# Designing a minibinder for an Enterococcus glyoxalase family protein

The target is a glyoxalase family protein from Enterococcus, or possibly one domain of it.

Target sequence: MNHIEIYVANLANTVQFYHWLLVCNLEFELDTHWVNGVTFRQGDCYLVFVEVAKEKQSMGYNRTHIGLNHLAFWATSRLKVDQIHDQLTIMNPTTLLYDQLYPFAGGQNQYAVYFEDPDRIKLEVVAV

The binding site is largely helical, with one stretch around Gln16 to Cys24 and another around Leu79 to Met91.

The binder, 84 residues long, starts as: GNSKAQPLNMDEGDFKEIMSKIDVEKLKKMSKREARKEVFRIFYEVLKKNGKLEGPMSFDSVLDALKKRLSKEEYELYLRLTTQ

Predicted starting complex, target first:
Amino acid sequence: MNHIEIYVANLANTVQFYHWLLVCNLEFELDTHWVNGVTFRQGDCYLVFVEVAKEKQSMGYNRTHIGLNHLAFWATSRLKVDQIHDQLTIMNPTTLLYDQLYPFAGGQNQYAVYFEDPDRIKLEVVAV
Amino acid sequence: GNSKAQPLNMDEGDFKEIMSKIDVEKLKKMSKREARKEVFRIFYEVLKKNGKLEGPMSFDSVLDALKKRLSKEEYELYLRLTTQ
Repeated sequence: MNHIEIYVANLANTVQFYHWLLVCNLEFELDTHWVNGVTFRQGDCYLVFVEVAKEKQSMGYNRTHIGLNHLAFWATSRLKVDQIHDQLTIMNPTTLLYDQLYPFAGGQNQYAVYFEDPDRIKLEVVAV
Repeated sequence: GNSKAQPLNMDEGDFKEIMSKIDVEKLKKMSKREARKEVFRIFYEVLKKNGKLEGPMSFDSVLDALKKRLSKEEYELYLRLTTQ
């Protein structure tokens, strides 16, 4: 995969959240940041986030409609999954999903944490 | 994995306050995960209270702050209690 581009409601909130998730925890780099967007890169793969005009925001994102249900990222270890979970429990506990089933909400062979980004896009961080 | 730790916005007064709230003997009786969460929580709450949360904060940021300010022996104790 080369890239995914995602439209967001508020670029500043998106950048703050994904810098924490991708750069501080998952070995991505901040690649480019311009007035309406940001790119985060890991090797040859990158994510693009673009803020949309306010008149485009009334429909919102709904992961249960046709389209993107969630994004999943590899963590380098189960320890990193736990660290992300622990940081969320302290900084943003209401973003956690399925926390009663942590770390096996995705099944017994999936060590993962599930949570929402600022636009309520569902995210998964998973280790082997 | 080698995450890029972001430097915390913290002065010596902030660090002194943080360290005064950490009870090392209590950490020794916790699991590594519980000790890691407790140390992270204390850093987060002191820096939030002091208006210093300007950038992202991860546990790697916390370890970097400890490494820069503690003796090698003290830093290695925190690594054993939280990670190793």

All structures here are modeled, and every verdict on binding is a prediction drawn from them, not a measurement. Each mutant makes one replacement in the working design, the best version up to that point, and is compared with it.

## Helices 3 and 4 and the loop between them

What does Phe59Leu do in the binder's helix 4? It is predicted to boost binding and enters the working design. Phenylalanine offers only a backbone hydrogen bond to the target's Gln87. Leucine keeps that bond and also settles against Gln83 and Gln87. This fit apparently outweighs the loss of binder Arg36's contact with target Gln83 and binder Asp60's salt bridge to target Lys80.

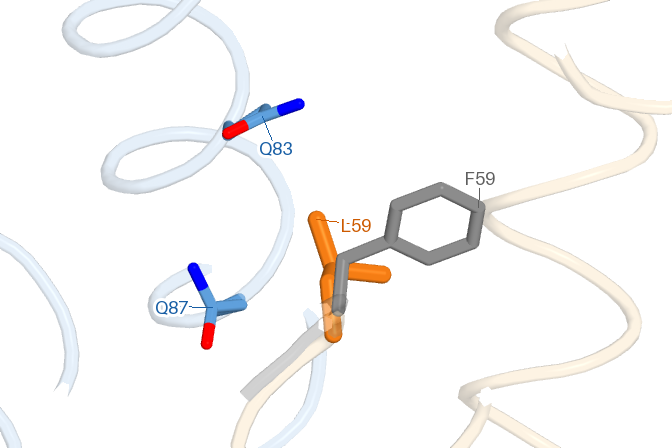
Phe59Leu beside Gln83 and Gln87, with the old side chain gray, the new one orange and the target's residues blue. In every panel, a dashed line is a polar contact in that particular model; only those that persist from model to model count as bonds in the text.

How does Glu54Lys, a charge reversal in the loop between helices 3 and 4, fare? Predicted binding stays about the same, so Glu54 remains. Glutamate only grazes the target's Gln16 and lysine finds no lasting partner, suggesting that charge matters little here.

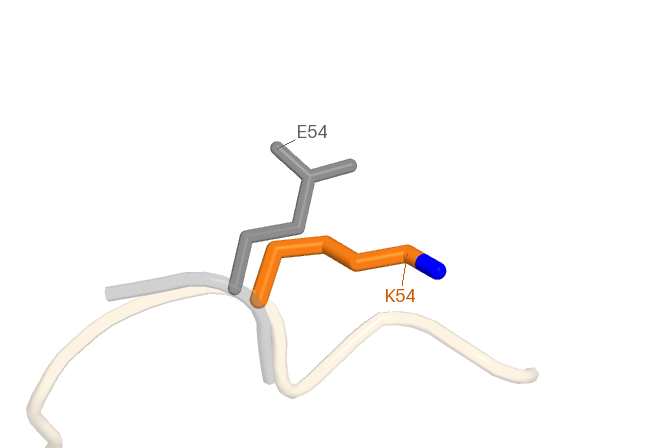
Glu54Lys, with no target residue near enough to draw.

What follows from Phe40Val in helix 3? This mutant is predicted to bind far worse. The phenylalanine ring lies against the target's Gln87, Ile90 and Met91, whereas with valine the binder cannot be placed reliably. Valine is also nonpolar but probably too short to cover this patch.

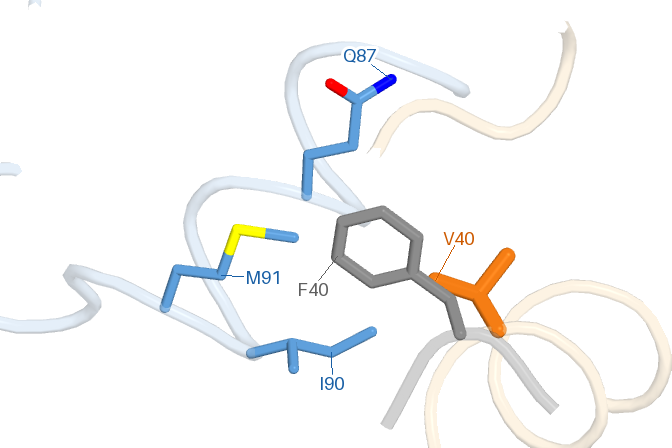
Phe40Val near the target's Gln87, Ile90 and Met91.

How does Leu59Trp in helix 4 compare? Expected affinity is essentially unchanged, and leucine stays. Tryptophan retains the contact with the target's Gln83 and the backbone bond to Gln87, but no longer rests against Gln87. Meanwhile, the binder's loop trades contacts with target His19 and Cys24 for ones with Gln16. Since so large a ring is tolerated, leucine's edge over phenylalanine is unlikely to be size alone; reaching Gln83 may matter more.

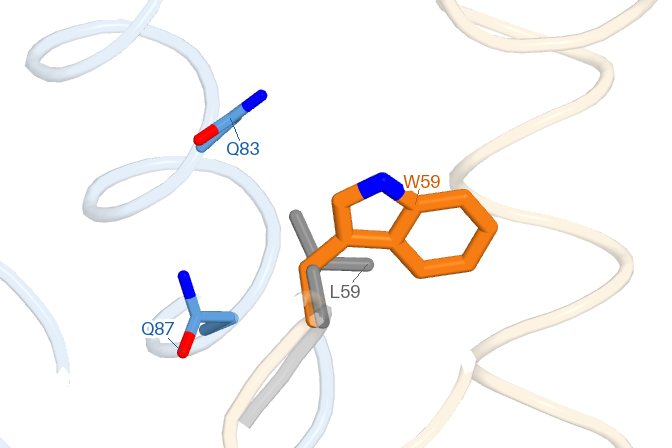
Leu59Trp beside the target's Gln83 and Gln87.

What happens with Pro56Leu in the connecting loop? It is expected to enhance affinity and joins Leu59 in the working design. Proline lies against the target's His19, Trp20 and Cys24, while leucine reaches Phe17, Trp20 and Met91. The longer side chain seems well suited to this hydrophobic cluster, which spans both helical stretches. Binder Arg36 also regains its contact with target Gln83.

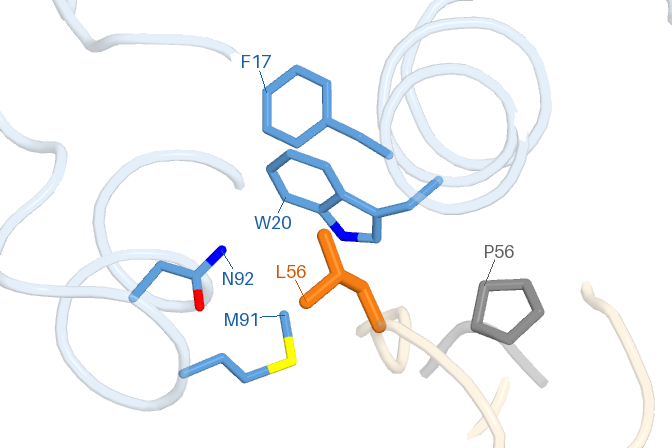
Pro56Leu near the target's Phe17, Trp20, Met91 and Asn92, with the old binder laid onto the new pose.

What is the effect of Phe40Glu in helix 3? It is predicted to diminish binding sharply. The ring's contacts with the target's Gln87, Ile90 and Met91 give way to a complex too uncertain to interpret. A carboxylate likely suits this greasy surface poorly, and together with valine it suggests a need for both bulk and nonpolar character.

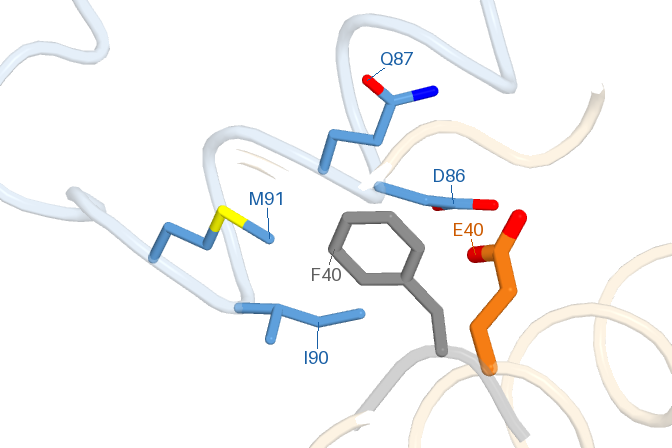
Phe40Glu near the target's Asp86, Gln87, Ile90 and Met91.

What comes of Asp64Ala in helix 4? The mutant is predicted to bind about as well and is not kept. Neither side chain engages the target consistently, so removing the charge probably leaves the interface undisturbed.

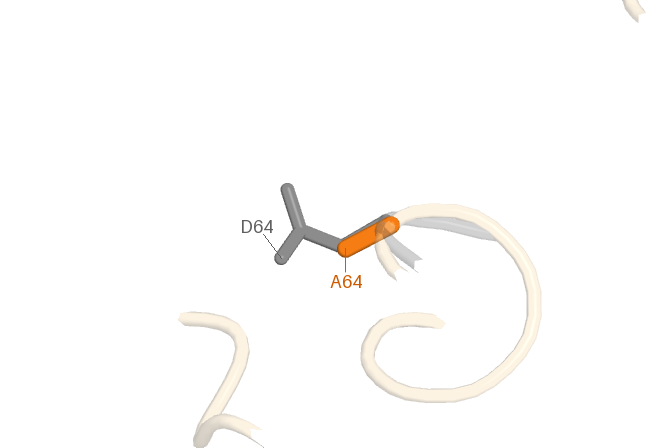
Asp64Ala, with no target residue close enough to show.

## The N-terminal tail and the connecting loop

How does Asn2Lys in the binder's tail turn out? It leaves predicted binding much as it was, and Asn2 stays. Asparagine has no stable partner in the working design, and lysine merely brushes the target's Glu27. Opposite charges probably gain little from so slight an encounter.

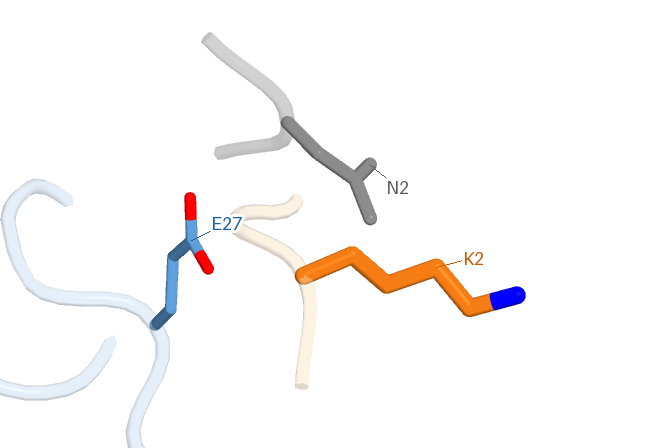
Asn2Lys near the target's Glu27, with the old binder laid onto the new pose.

What does Gly55Asn do in the connecting loop? It is expected to reduce affinity. Both residues only skim the target's Gln16. Binder Leu56 gains a contact with Gln16, while binder Gln6 loses one with target His19. These shifts offer no clear explanation, though glycine may allow a backbone shape that suits the loop.

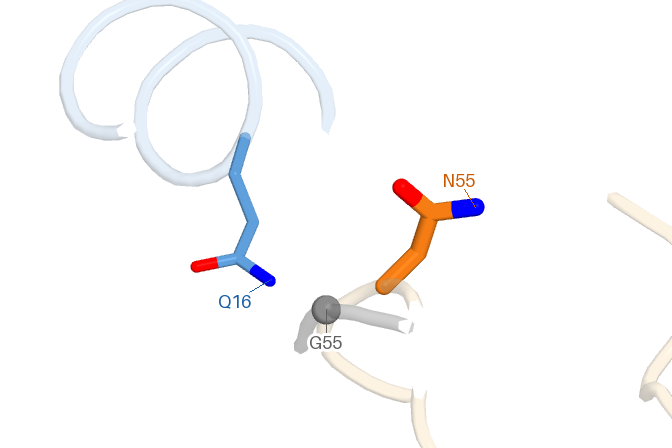
Gly55Asn beside the target's Gln16.

What about Gln6Glu in the tail? Expected affinity holds roughly level, so the working design keeps Gln6. The side chains are similar in shape and both lie against the target's His19, where the added charge seems to make little difference.

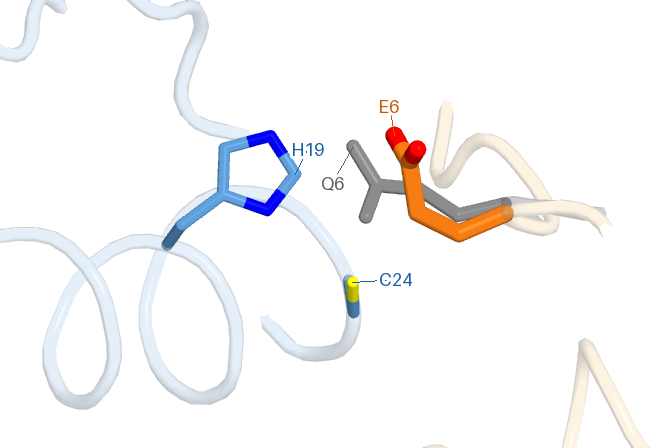
Gln6Glu near the target's His19 and Cys24.

## Along helix 3

How does the binder respond to Arg33Asn? The replacement is expected to reduce affinity greatly. Arginine lies along the target's Asp82, Asp86 and Tyr102, forms salt bridges with the aspartates, and hydrogen-bonds to His85 and Tyr102. Asparagine makes only a glancing contact with Asp82, so this acidic patch appears to need a long, positive side chain.

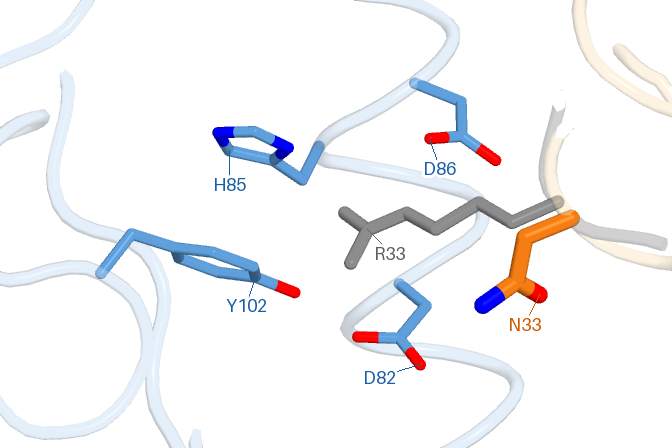
Arg33Asn near the target's Asp82, His85, Asp86 and Tyr102.

One turn along, what does Lys37Gly bring? It is predicted to bind much worse. Lysine rests against the target's Asp86, whereas glycine scarcely reaches Ile90, and binder Gln6 loses target His19. The cost may combine lost packing, lost positive charge near an acidic surface and glycine's tendency to loosen helices.

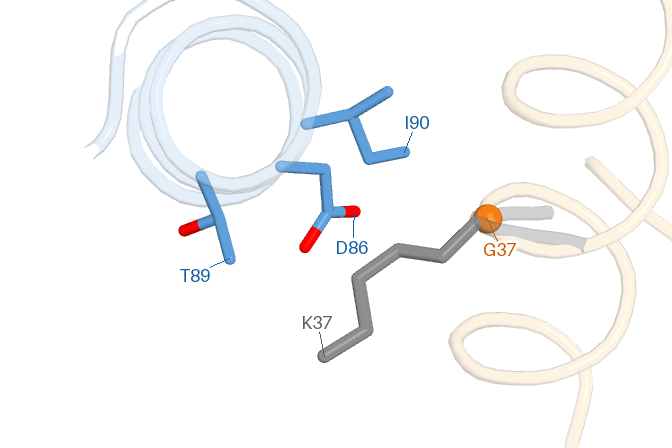
Lys37Gly near the target's Asp86, Thr89 and Ile90.

Farther down the helix, how does Tyr44Trp fare? Predicted binding shows no real change, and tyrosine is retained. Either ring covers the target's Ile90 and Met91, so the extra bulk appears to be accommodated without finding new partners.

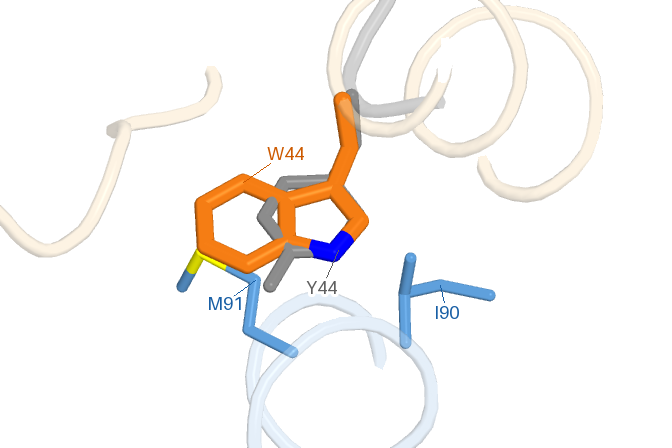
Tyr44Trp beside the target's Ile90 and Met91.

## The connecting loop and helix 3

Back in the loop, what results from Leu56Val? It is predicted to diminish binding severely. Valine keeps the target's Trp20 but meets His19 in place of Phe17 and Met91, much as proline does. Being nonpolar is apparently not enough without the length to reach into the cluster.

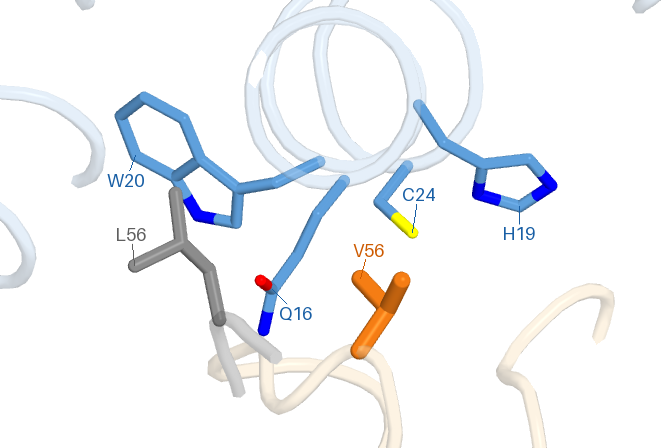
Leu56Val near the target's Gln16, His19, Trp20 and Cys24, with the old binder laid onto the new pose.

What does Arg41Leu do in helix 3? This mutant is predicted to bind worse. Both side chains lie against the target's Ile90, and although binder Gln6 again loses target His19, the contacts do not clearly account for the result. Arginine's charge may suit the acidic surface nearby.

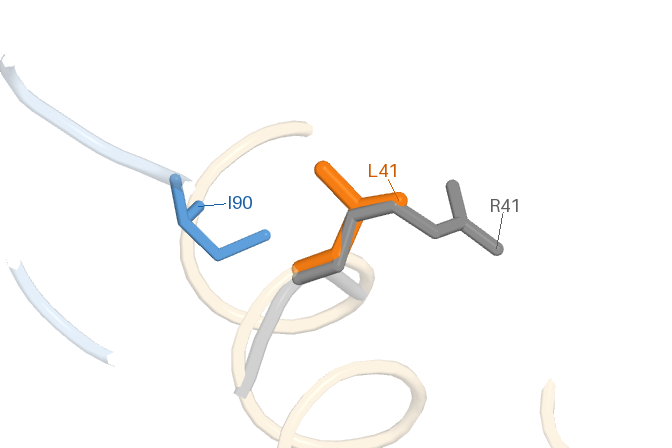
Arg41Leu beside the target's Ile90.

How does Leu56Glu play out in the loop? It is expected to reduce affinity. Glutamate reaches the target's Phe17, Trp20 and Met91 as leucine does and adds a hydrogen bond to Asn92, while binder Gln6 loses target His19. Its reach may explain why it fares better than valine, but the new bond probably cannot repay the cost of placing a charge among nonpolar residues.

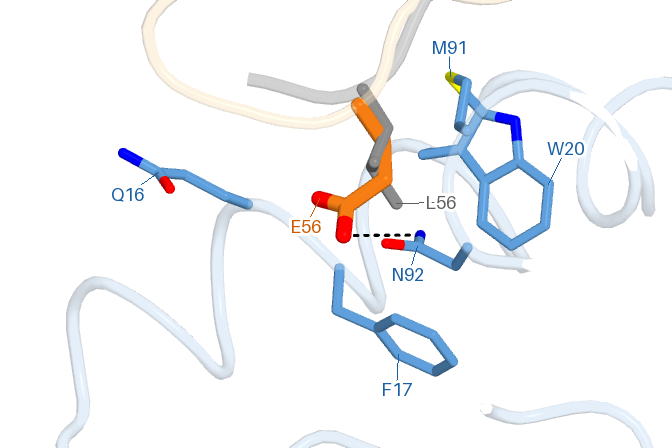
Leu56Glu near the target's Gln16, Phe17, Trp20, Met91 and Asn92.

What is the outcome of Arg36Asn in helix 3? It is predicted to bind better and is carried forward. Arginine lies against the target's Gln83 and forms a salt bridge with Asp86, while asparagine holds no lasting contact. However, binder Lys37 gains a hydrogen bond to target Thr89 and a contact with Ile90, as binder Arg33 gives up its bond to target His85. Removing a bulky side chain may let the helix settle more favorably, at the price of a salt bridge.

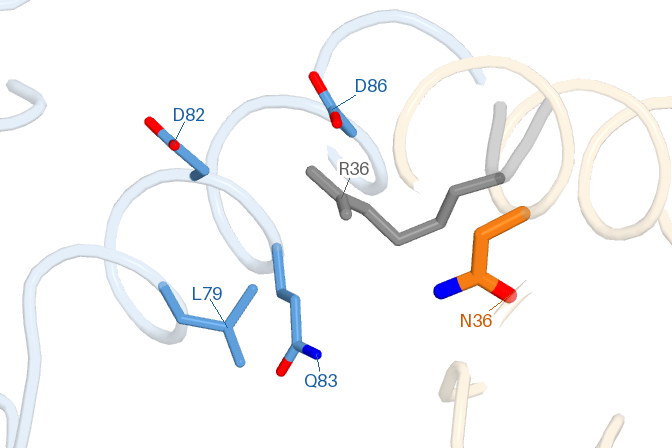
Arg36Asn near the target's Leu79, Asp82, Gln83 and Asp86.

## What this target wants from a binder

The best design overall combines Phe59Leu, Pro56Leu and Arg36Asn. It is predicted to bind far better than the starting design, with a confidently modeled interface.

Final sequence: GNSKAQPLNMDEGDFKEIMSKIDVEKLKKMSKREANKEVFRIFYEVLKKNGKLEGLMSLDSVLDALKKRLSKEEYELYLRLTTQ

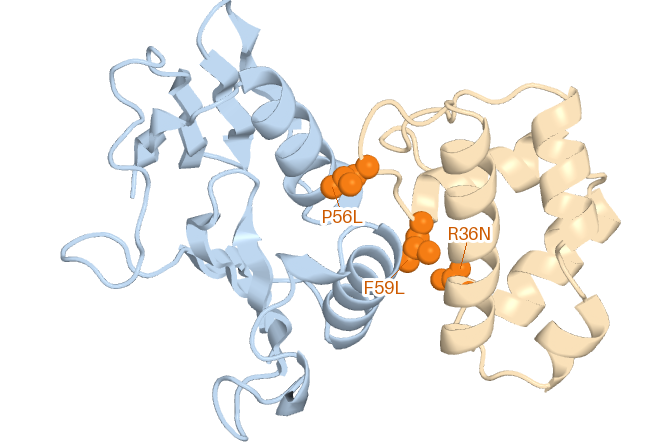
The final complex, with the target pale blue, the binder pale orange and side chains that differ from the start as orange spheres.

The predictions favor nonpolar side chains with enough reach. On the binder, these are Phe40 over the target's Gln87, Ile90 and Met91, and Leu56 among the target's Phe17, Trp20 and Met91. Tyrosine or tryptophan serves at binder position 44, and leucine or tryptophan at 59, against target Gln83. Backbone hydrogen bonds from the binder to the target's Gln16, Trp20 and Gln87 round out the interface.

They also favor long, basic side chains at particular places on helix 3: Arg33 facing the target's Asp82 and Asp86, with Lys37 and Arg41 toward Ile90. At binder position 36, the shorter, neutral asparagine is preferred. The replacements tried at binder positions 2, 6, 54 and 64 make little predicted difference.

The changes to avoid, according to the models, are short or acidic side chains at binder positions 40 and 56, cutting back Arg33 or Lys37, leucine at 41, and asparagine in place of Gly55.